A glutamate on a helix of the target, an anti-sigma factor antagonist from an Armatimonadota bacterium, places a negative charge right beside a leucine in the site discussed here. The binder is a 118-residue nanobody. Every structure and binding outcome below is computed rather than measured.

Target sequence: MAEAWRVSRLQIEVKYQDNIPIIAASGECDLITSRKLKETIDNLIATGHCKIIFDFTNMTYIDSSGFRTLLDAKKKTSLKGGDIVLVSPSSPVERVYKLLHLDELIVRTDEVESAVQKLETLSCS

Starting nanobody: EVQLQASGGGLVQPGGSLRLSCAASGIIMGLYRFSWYRQAPGKQREVVATIGARGRTKYQDSVEGRFTISRDMAKNTVYLQMNSLKPEDTAVYFCNAQDLLDLDEDYWGQGTQVTVSS

In silico complex, binder last:
């Protein structure tokens, strides 16, 4: 066969609602695959975005390395007057989110529309 | 450079009120947990009230219902409203800011004396 069977462990799609990027990530986010997520975040920030929504509905695994990437995004966006919101995390993601006590720092919503509403009053600087 | 300046202490009669202020510079309020601690003579420093980066508050049992921690994001200031003060509230009060992105780092203000005389 000319093509090898490969299972991508993390797939990322970037969508937009009201000019706010939504990173829809699916699969597994760990030390290795989180680099792809970090690059996506850094590119969005470099092009002027300070408000980012993370749609983790289809994330099947995340560890502390994956959440470190979100914490870095929280810092970078906050420095510019923005924020991040985590939307609809799957049960495995929710468990790690709570275990790491990230509810004190990262806003979580059930729907993208709620995330947009929480972010729309912020202005990038 | 992060700096915390606590103020608002003083002498007050039992049942009185005081409002402590902690003016913060060099920080983004949404990335820090703020706490008020107190230390009475001969005792260990203890946490009195905490306000998280998203505004959630927690209180020591002995002050709940009497003290209110709050913040003004525009003024970069954290407050402790202390009502129904008792002699056992007499202490030096300190504000503390803990970096939620680097839990090894926290910052302390200078103490402000609260004295409740009977």
């Amino acid at each position: 066969m000319a093509e090898a069977w490969r299972v991508s462990r993390l797939q990322i799609e970037v969508k937009y609602q009201d000019n706010i990027p939504i990173i829809a990530a699916s699969g597994e986010c760990d030390l290795i695959t989180s680099r792809k997520l970090k690059e996506t975040i850094d590119n969005l920030i470099a092009t002027g975005h300070c408000k980012i929504i993370f749609d983790f509905t289809n994330m099947t695994y995340i560890d502390s390395s994956g959440f470190r990437t979100l914490l870095d995004a929280k810092k970078k966006t906050s420095l510019k007057g923005g924020d991040i919101v985590l939307v609809s995390p799957s049960s495995p993601v929710e468990r790690v989110y709570k275990l790491l006590h990230l509810d004190e720092l990262i806003v979580r919503t059930d729907e993208v529309e709620s995330a947009v509403q929480k972010l729309e009053t912020l202005s990038c600087s | 450079e992060v700096q915390l300046q606590a103020s608002g202490g003083g002498l007050v009669q039992p049942g009185g009120s005081l409002r402590l202020s902690c003016a913060a510079s060099g920080i983004i309020m949404g990335l820090y947990r703020f706490s008020w601690y107190r230390q009475a003579p001969g005792k260990q420093r203890e946490v009195v009230a905490t306000i998280g980066a998203r505004g959630r508050t927690k209180y020591q049992d002995s002050v709940e219902g009497r003290f209110t921690i709050s913040r003004d994001m525009a003024k970069n200031t954290v407050y402790l409203q202390m009502n129904s003060l008792k002699p056992e509230d007499t202490a030096v009060y300190f504000c503390n800011a803990q970096d939620l992105l680097d839990l090894d780092e926290d910052y302390w203000g200078q103490g402000t004396q609260v004295t409740v005389s009977s």

Numbering runs sequentially along each chain, without an antibody scheme. At the start, that glutamate, Glu104, forms a salt bridge with the binder's Arg33 in CDR1, the first of three binding loops. In the same loop, Ile28 and Leu31 lie against the target helix around Ser78. CDR2 contributes Arg54, and CDR3 contributes Leu100 and Leu101.

All mutations are in the binder. Each mutant is made from and compared with the running best, initially the starting nanobody.

## Mutant 1

Problem: Should Leu100→Lys be considered a gain-of-binding mutation?

Solution: No, it is predicted to lose binding. Leu100 rests against the target's Glu104 and Leu105, whereas the lysine mutant cannot be placed reliably. Losing a hydrophobic partner for Leu105 is a plausible cause.

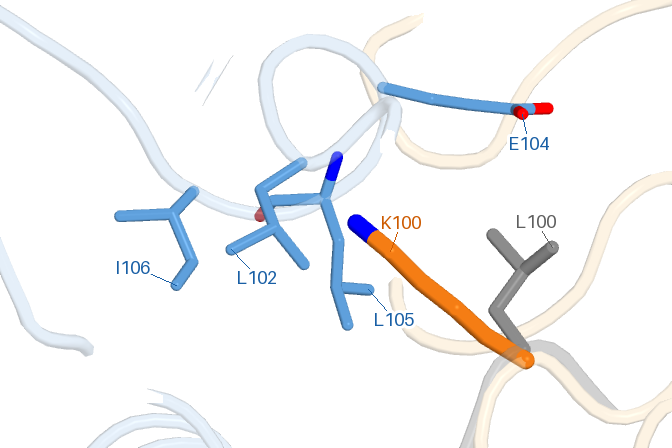
Leu100→Lys overlaid on the earlier pose, with the old side chain gray, the new one orange, and target Leu102, Glu104, Leu105 and Ile106 blue. The close-ups each come from a single predicted structure, whose polar contacts are dashed; the text goes by what most predictions agree on, which may be fewer bonds.

## Mutant 2

Problem: Does binding survive Arg56→Ile intact?

Solution: Yes, predicted binding is about the same. Neither side chain at this CDR2 position keeps a steady hold on the target, and the mutation is not kept.

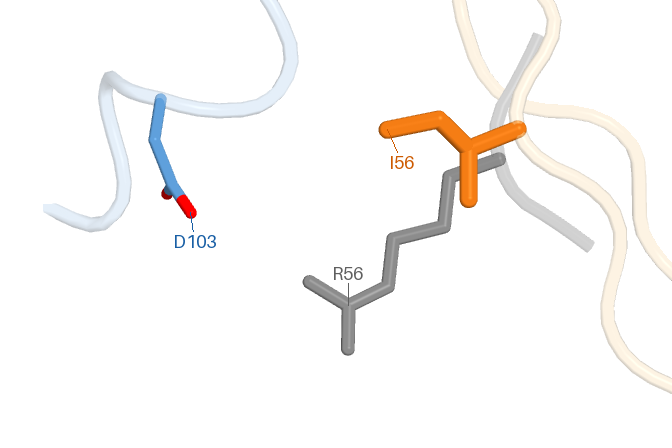
Arg56→Ile with target Asp103.

## Mutant 3

Problem: Does Arg54→Lys reduce binding to the target?

Solution: Yes, it reduces predicted binding. Arg54 hydrogen-bonds to the backbone of target Asp103 and leans on Glu104 and Val107. With lysine, no dependable complex emerges, suggesting that positive charge alone is not enough here.

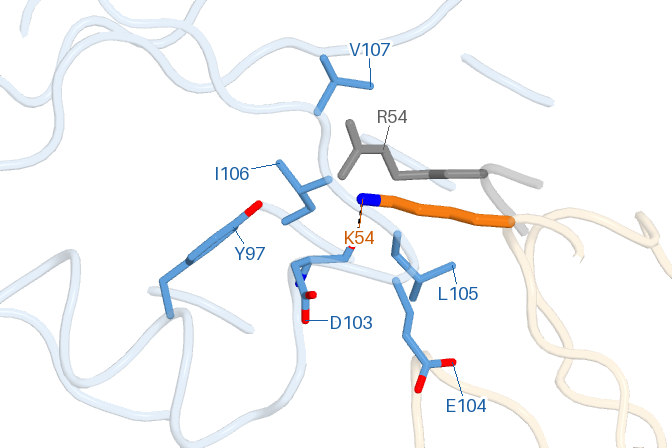
Arg54→Lys with target Tyr97 and Asp103 through Val107.

## Mutant 4

Problem: Does Ile28→Met tend to improve or spoil binding?

Solution: It tends to spoil modelled binding. Ile28 touches target Ser78 and Leu79, while the mutant's placement is uncertain. Long, flexible methionine may fit this helix surface less well than a compact, branched residue.

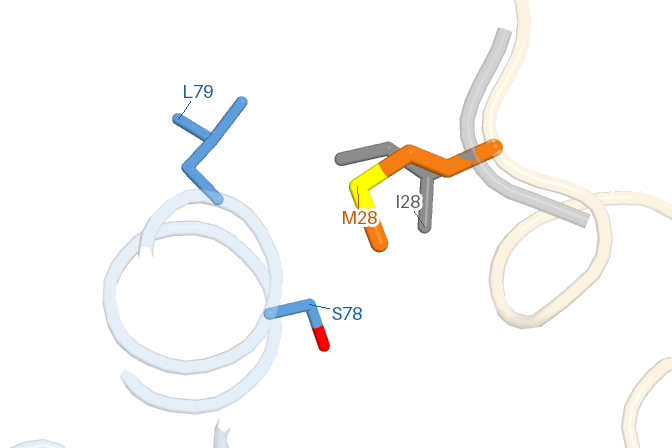
Ile28→Met overlaid on the earlier pose, with target Ser78 and Leu79.

## Mutant 5

Problem: Does Leu101→Tyr make the binder stick better?

Solution: No, binding is expected to worsen. Leu101 sits among target Leu71, Lys75 and Leu105. An aromatic ring may be too bulky there, though the mutant gives no trustworthy structure to confirm it.

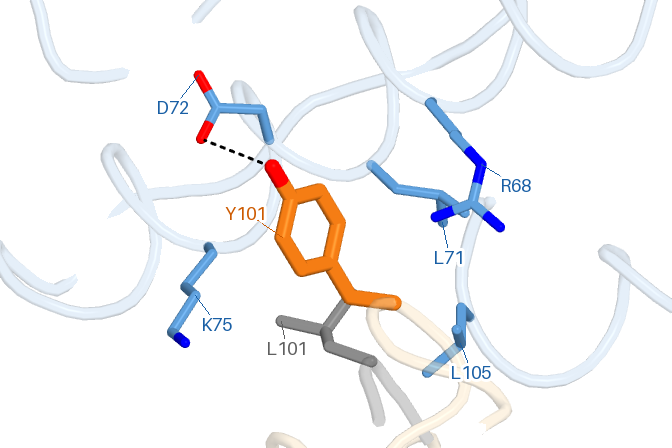
Leu101→Tyr with target Arg68, Leu71, Asp72, Lys75 and Leu105.

## Mutant 6

Problem: Assess whether Ile28→Leu, Gly30→Phe, Arg54→Asn and Leu100→Val together damage binding.

Solution: They do; predicted binding suffers. Three established contact residues change, along with CDR1's Gly30, which only grazes target Lys74 and Leu105. The new contacts are unresolved, and no single mutation can be blamed.

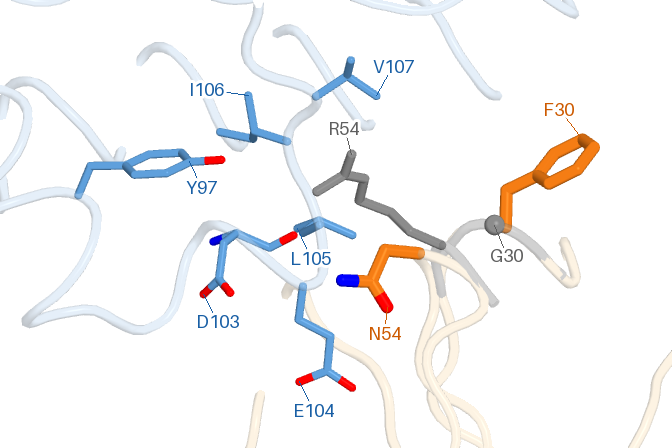
Arg54→Asn and Gly30→Phe overlaid on the earlier pose, with target Tyr97 and Asp103 through Val107.

## Mutant 7

Problem: Does Leu31→Tyr count as a gain-of-binding mutation?

Solution: No, it loses binding in the prediction. Leu31 nestles against target Lys74 and Ser78, and the mutant finds no convincing fit. The larger, rigid ring may not suit that stretch of helix.

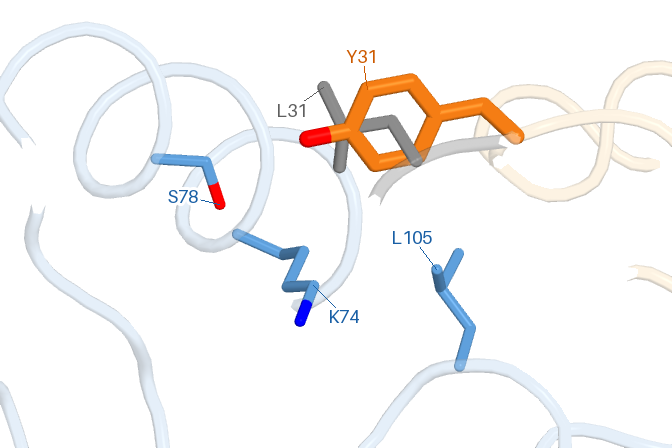
Leu31→Tyr with target Lys74, Ser78 and Leu105.

## Mutant 8

Problem: Does binding survive Arg54→Thr intact?

Solution: Yes, and it is predicted to improve. Threonine keeps arginine's hydrogen bond to the target's Asp103 backbone, adds a backbone-to-backbone bond with Glu104, and extends the packing from Glu104 and Val107 to Leu105 and Ile106.

The binder's Ala53 now also pairs with the backbone of target Glu104 and touches Leu105, while binder Gly30 gains a backbone hydrogen bond to target Lys74. Binder Leu101 lets go of target Leu105. A short, branched, uncharged side chain probably lets the backbones draw closer. This mutant becomes the running best.

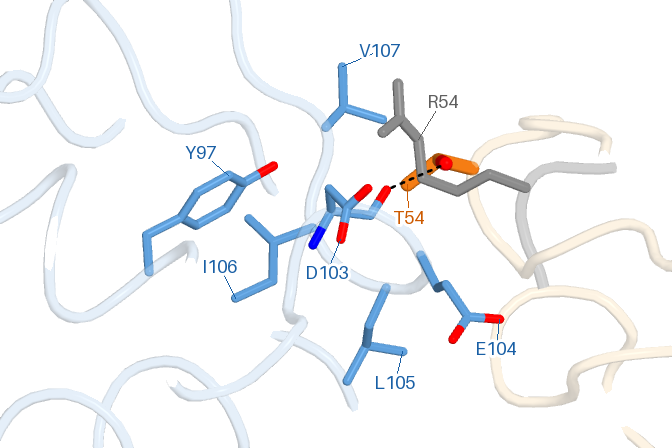
Arg54→Thr with target Tyr97 and Asp103 through Val107.

## Mutant 9

Problem: With Thr54 in place, does Leu100→Lys reduce binding?

Solution: Yes, computed binding falls. Lysine still touches target Leu105 and turns the Glu104 contact into a salt bridge, and binder Leu101 regains target Leu105. However, binder Thr54 loses its hydrogen bond to target Asp103. The new charge pair apparently does not repay the disturbance.

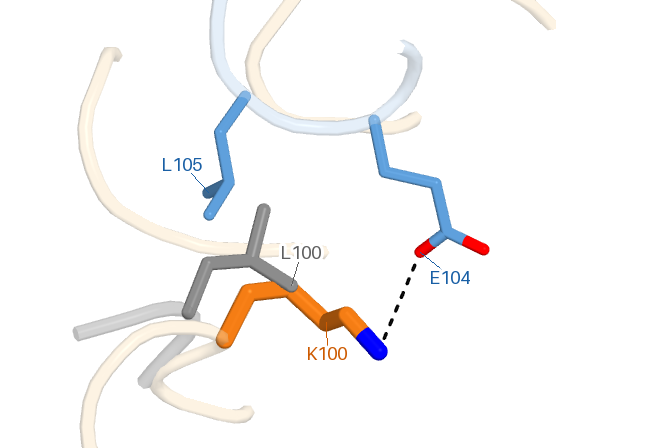
Leu100→Lys with target Glu104 and Leu105.

## Mutant 10

Problem: Is Leu100→Gly likely to improve or spoil binding?

Solution: It is predicted to spoil it badly. Glycine has no side chain to cover target Glu104 and Leu105, and no reliable complex results. Leucine's nonpolar bulk appears to matter.

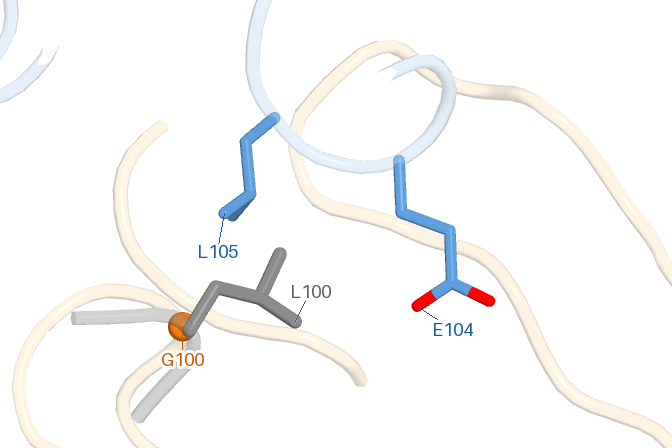
Leu100→Gly with target Glu104 and Leu105.

## Mutant 11

Problem: Does Leu100→Asp help the binder stick?

Solution: No, modelled binding is far worse, with no clear docking arrangement. Aspartate likely forfeits leucine's packing against target Leu105 while bringing a repelling charge toward Glu104.

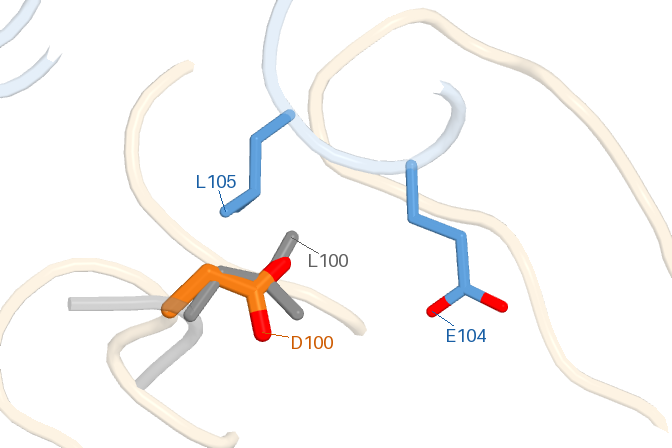
Leu100→Asp with target Glu104 and Leu105.

## Mutant 12

Problem: Assess whether Leu101→Thr damages binding.

Solution: It doesn't; predicted binding is roughly stable. Leucine presses on target Leu71 and Lys75, whereas threonine merely brushes Lys75 and Leu105. This position seems to tolerate a smaller residue better than a larger one. The running best keeps leucine.

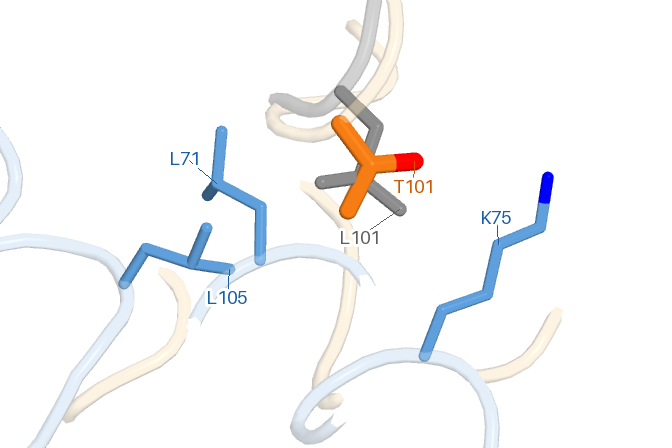
Leu101→Thr with target Leu71, Lys75 and Leu105.

## Mutant 13

Problem: Should Arg33→Pro be considered a gain-of-binding mutation?

Solution: No, the predicted loss is large. Proline cannot replace arginine's salt bridge to target Glu104, and the binder's position becomes uncertain. Proline may also distort the backbone, so charge need not be the whole explanation.

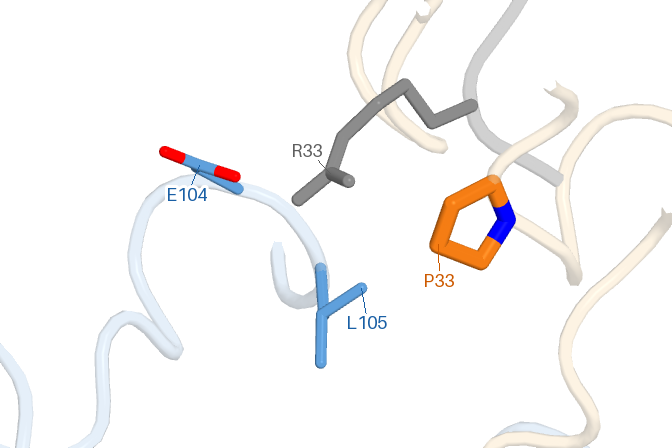
Arg33→Pro with target Glu104 and Leu105.

## Mutant 14

Problem: Does binding come through Thr54→Glu intact?

Solution: No, it is expected to weaken sharply. Thr54 fits along target Asp103 through Val107, held by hydrogen bonds to the backbone. The mutant has no credible placement, plausibly because glutamate is repelled by the acidic Asp103 and Glu104.

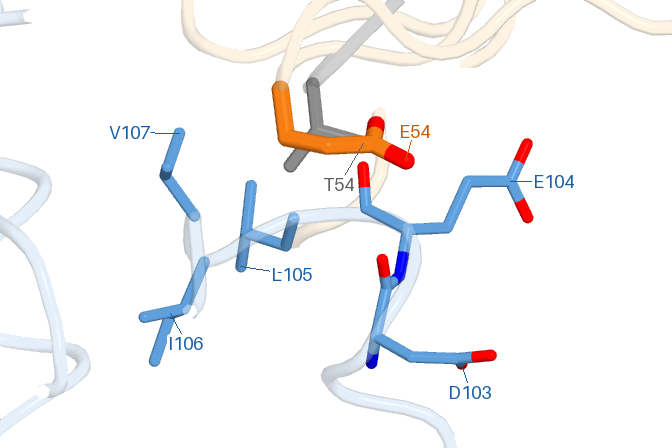
Thr54→Glu with target Asp103 through Val107.

## Mutant 15

Problem: Does Gly30→Asn reduce binding to the target?

Solution: No, it increases predicted binding. The backbone hydrogen bond to target Lys74 remains, and asparagine adds hydrogen bonds to target Ser78, Asp83 and the backbone of Gly82. An amide both donates and accepts such bonds, which likely suits this polar patch. Asn30 joins the running best.

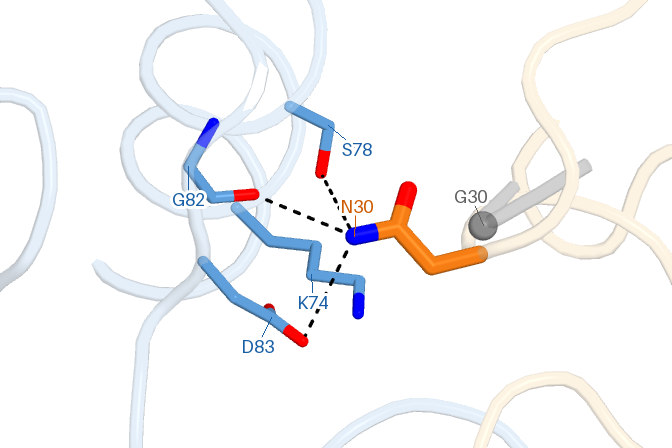
Gly30→Asn with target Lys74, Ser78, Gly82 and Asp83.

## Mutant 16

Problem: With Thr54 and Asn30 present, does Arg56→Ile tend to improve or spoil binding?

Solution: It tends to improve computed binding. By now Arg56 touches target Asp103 and forms a salt bridge with it. Isoleucine gives up that bridge but lies against both Asp103 and Glu104. The same mutation is neutral in mutant 2, so its value probably depends on how CDR2 is seated. Ile56 is carried forward.

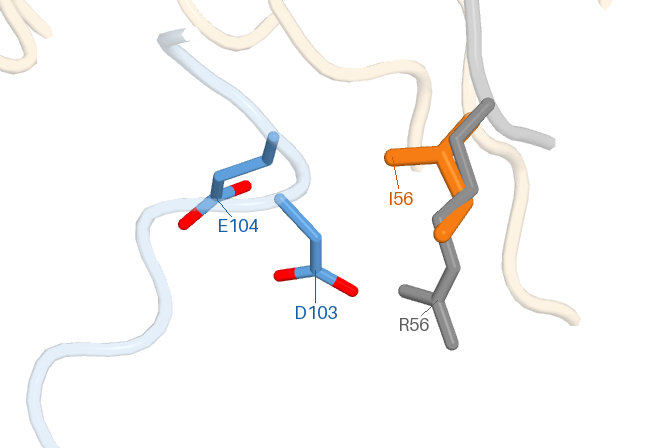
Arg56→Ile with target Asp103 and Glu104.

## Mutant 17

Problem: Do Ile28→Val, Tyr32→Val, Leu101→Ile and Asp106→Asn together make the binder stick better?

Solution: Yes, predicted binding improves. Val28 keeps contact with target Ser78 but releases Leu79. Ile101 retains target Lys75 and trades Leu71 for Lys74 and Leu105, while the binder's Asp102 gains a salt bridge to target Lys75. Binder positions 32 (CDR1) and 106 (CDR3) make no lasting contact before or after. All four mutations are kept, though none can be credited alone.

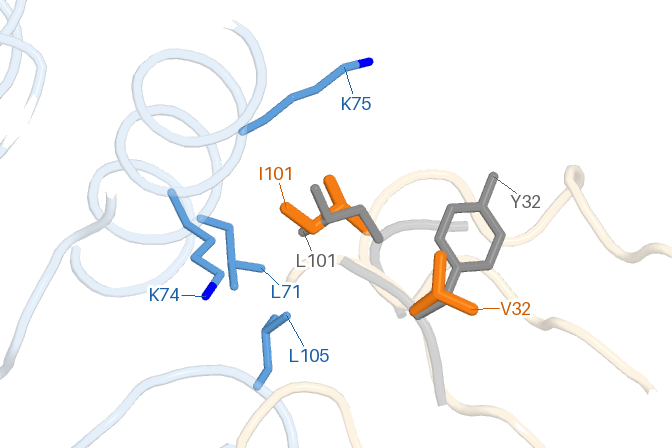
Leu101→Ile and Tyr32→Val with target Leu71, Lys74, Lys75 and Leu105.

## What the target wants

Mutant 17 is the overall best, with a confidently modelled interface and far better predicted binding than the start. It carries Ile28→Val, Gly30→Asn, Tyr32→Val, Arg54→Thr, Arg56→Ile, Leu101→Ile and Asp106→Asn.

Final nanobody: EVQLQASGGGLVQPGGSLRLSCAASGIVMNLVRFSWYRQAPGKQREVVATIGATGITKYQDSVEGRFTISRDMAKNTVYLQMNSLKPEDTAVYFCNAQDLIDLDENYWGQGTQVTVSS

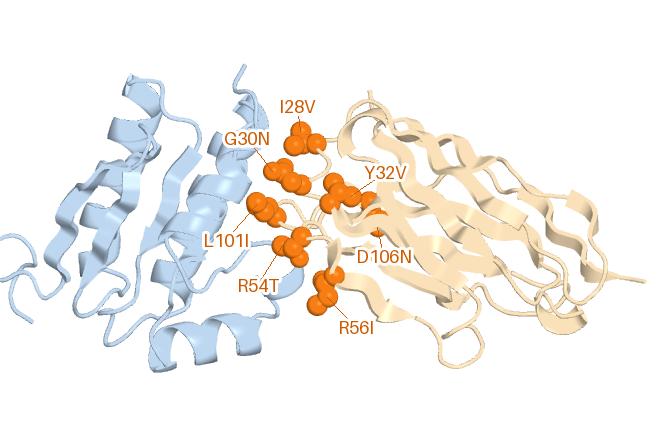
The final complex, with the target pale blue, the binder pale orange, and side chains that differ from the start as orange spheres.

The predictions favor a binder that surrounds the target's Glu104 and Leu105. On the binder, Arg33 supplies the countercharge and Leu100 the hydrophobic cover, while Ala53 and compact Thr54 pair with the target's backbone. In that setting, nonpolar isoleucine is preferred to arginine at position 56.

Toward target Lys74, Ser78 and Asp83, the predictions favor a hydrogen-bonding asparagine at binder position 30, flanked by branched aliphatic residues at 28 and 31. Position 101 accepts leucine, threonine or, in combination with other mutations, isoleucine, with the neighboring Asp102 then pairing with target Lys75.

The predictions disfavor lysine at binder positions 54 and 100, tyrosine at 31 and 101, and methionine at 28. They weigh most heavily against glutamate at 54, aspartate or glycine at 100, and proline at 33, all positions that face the target's Glu104.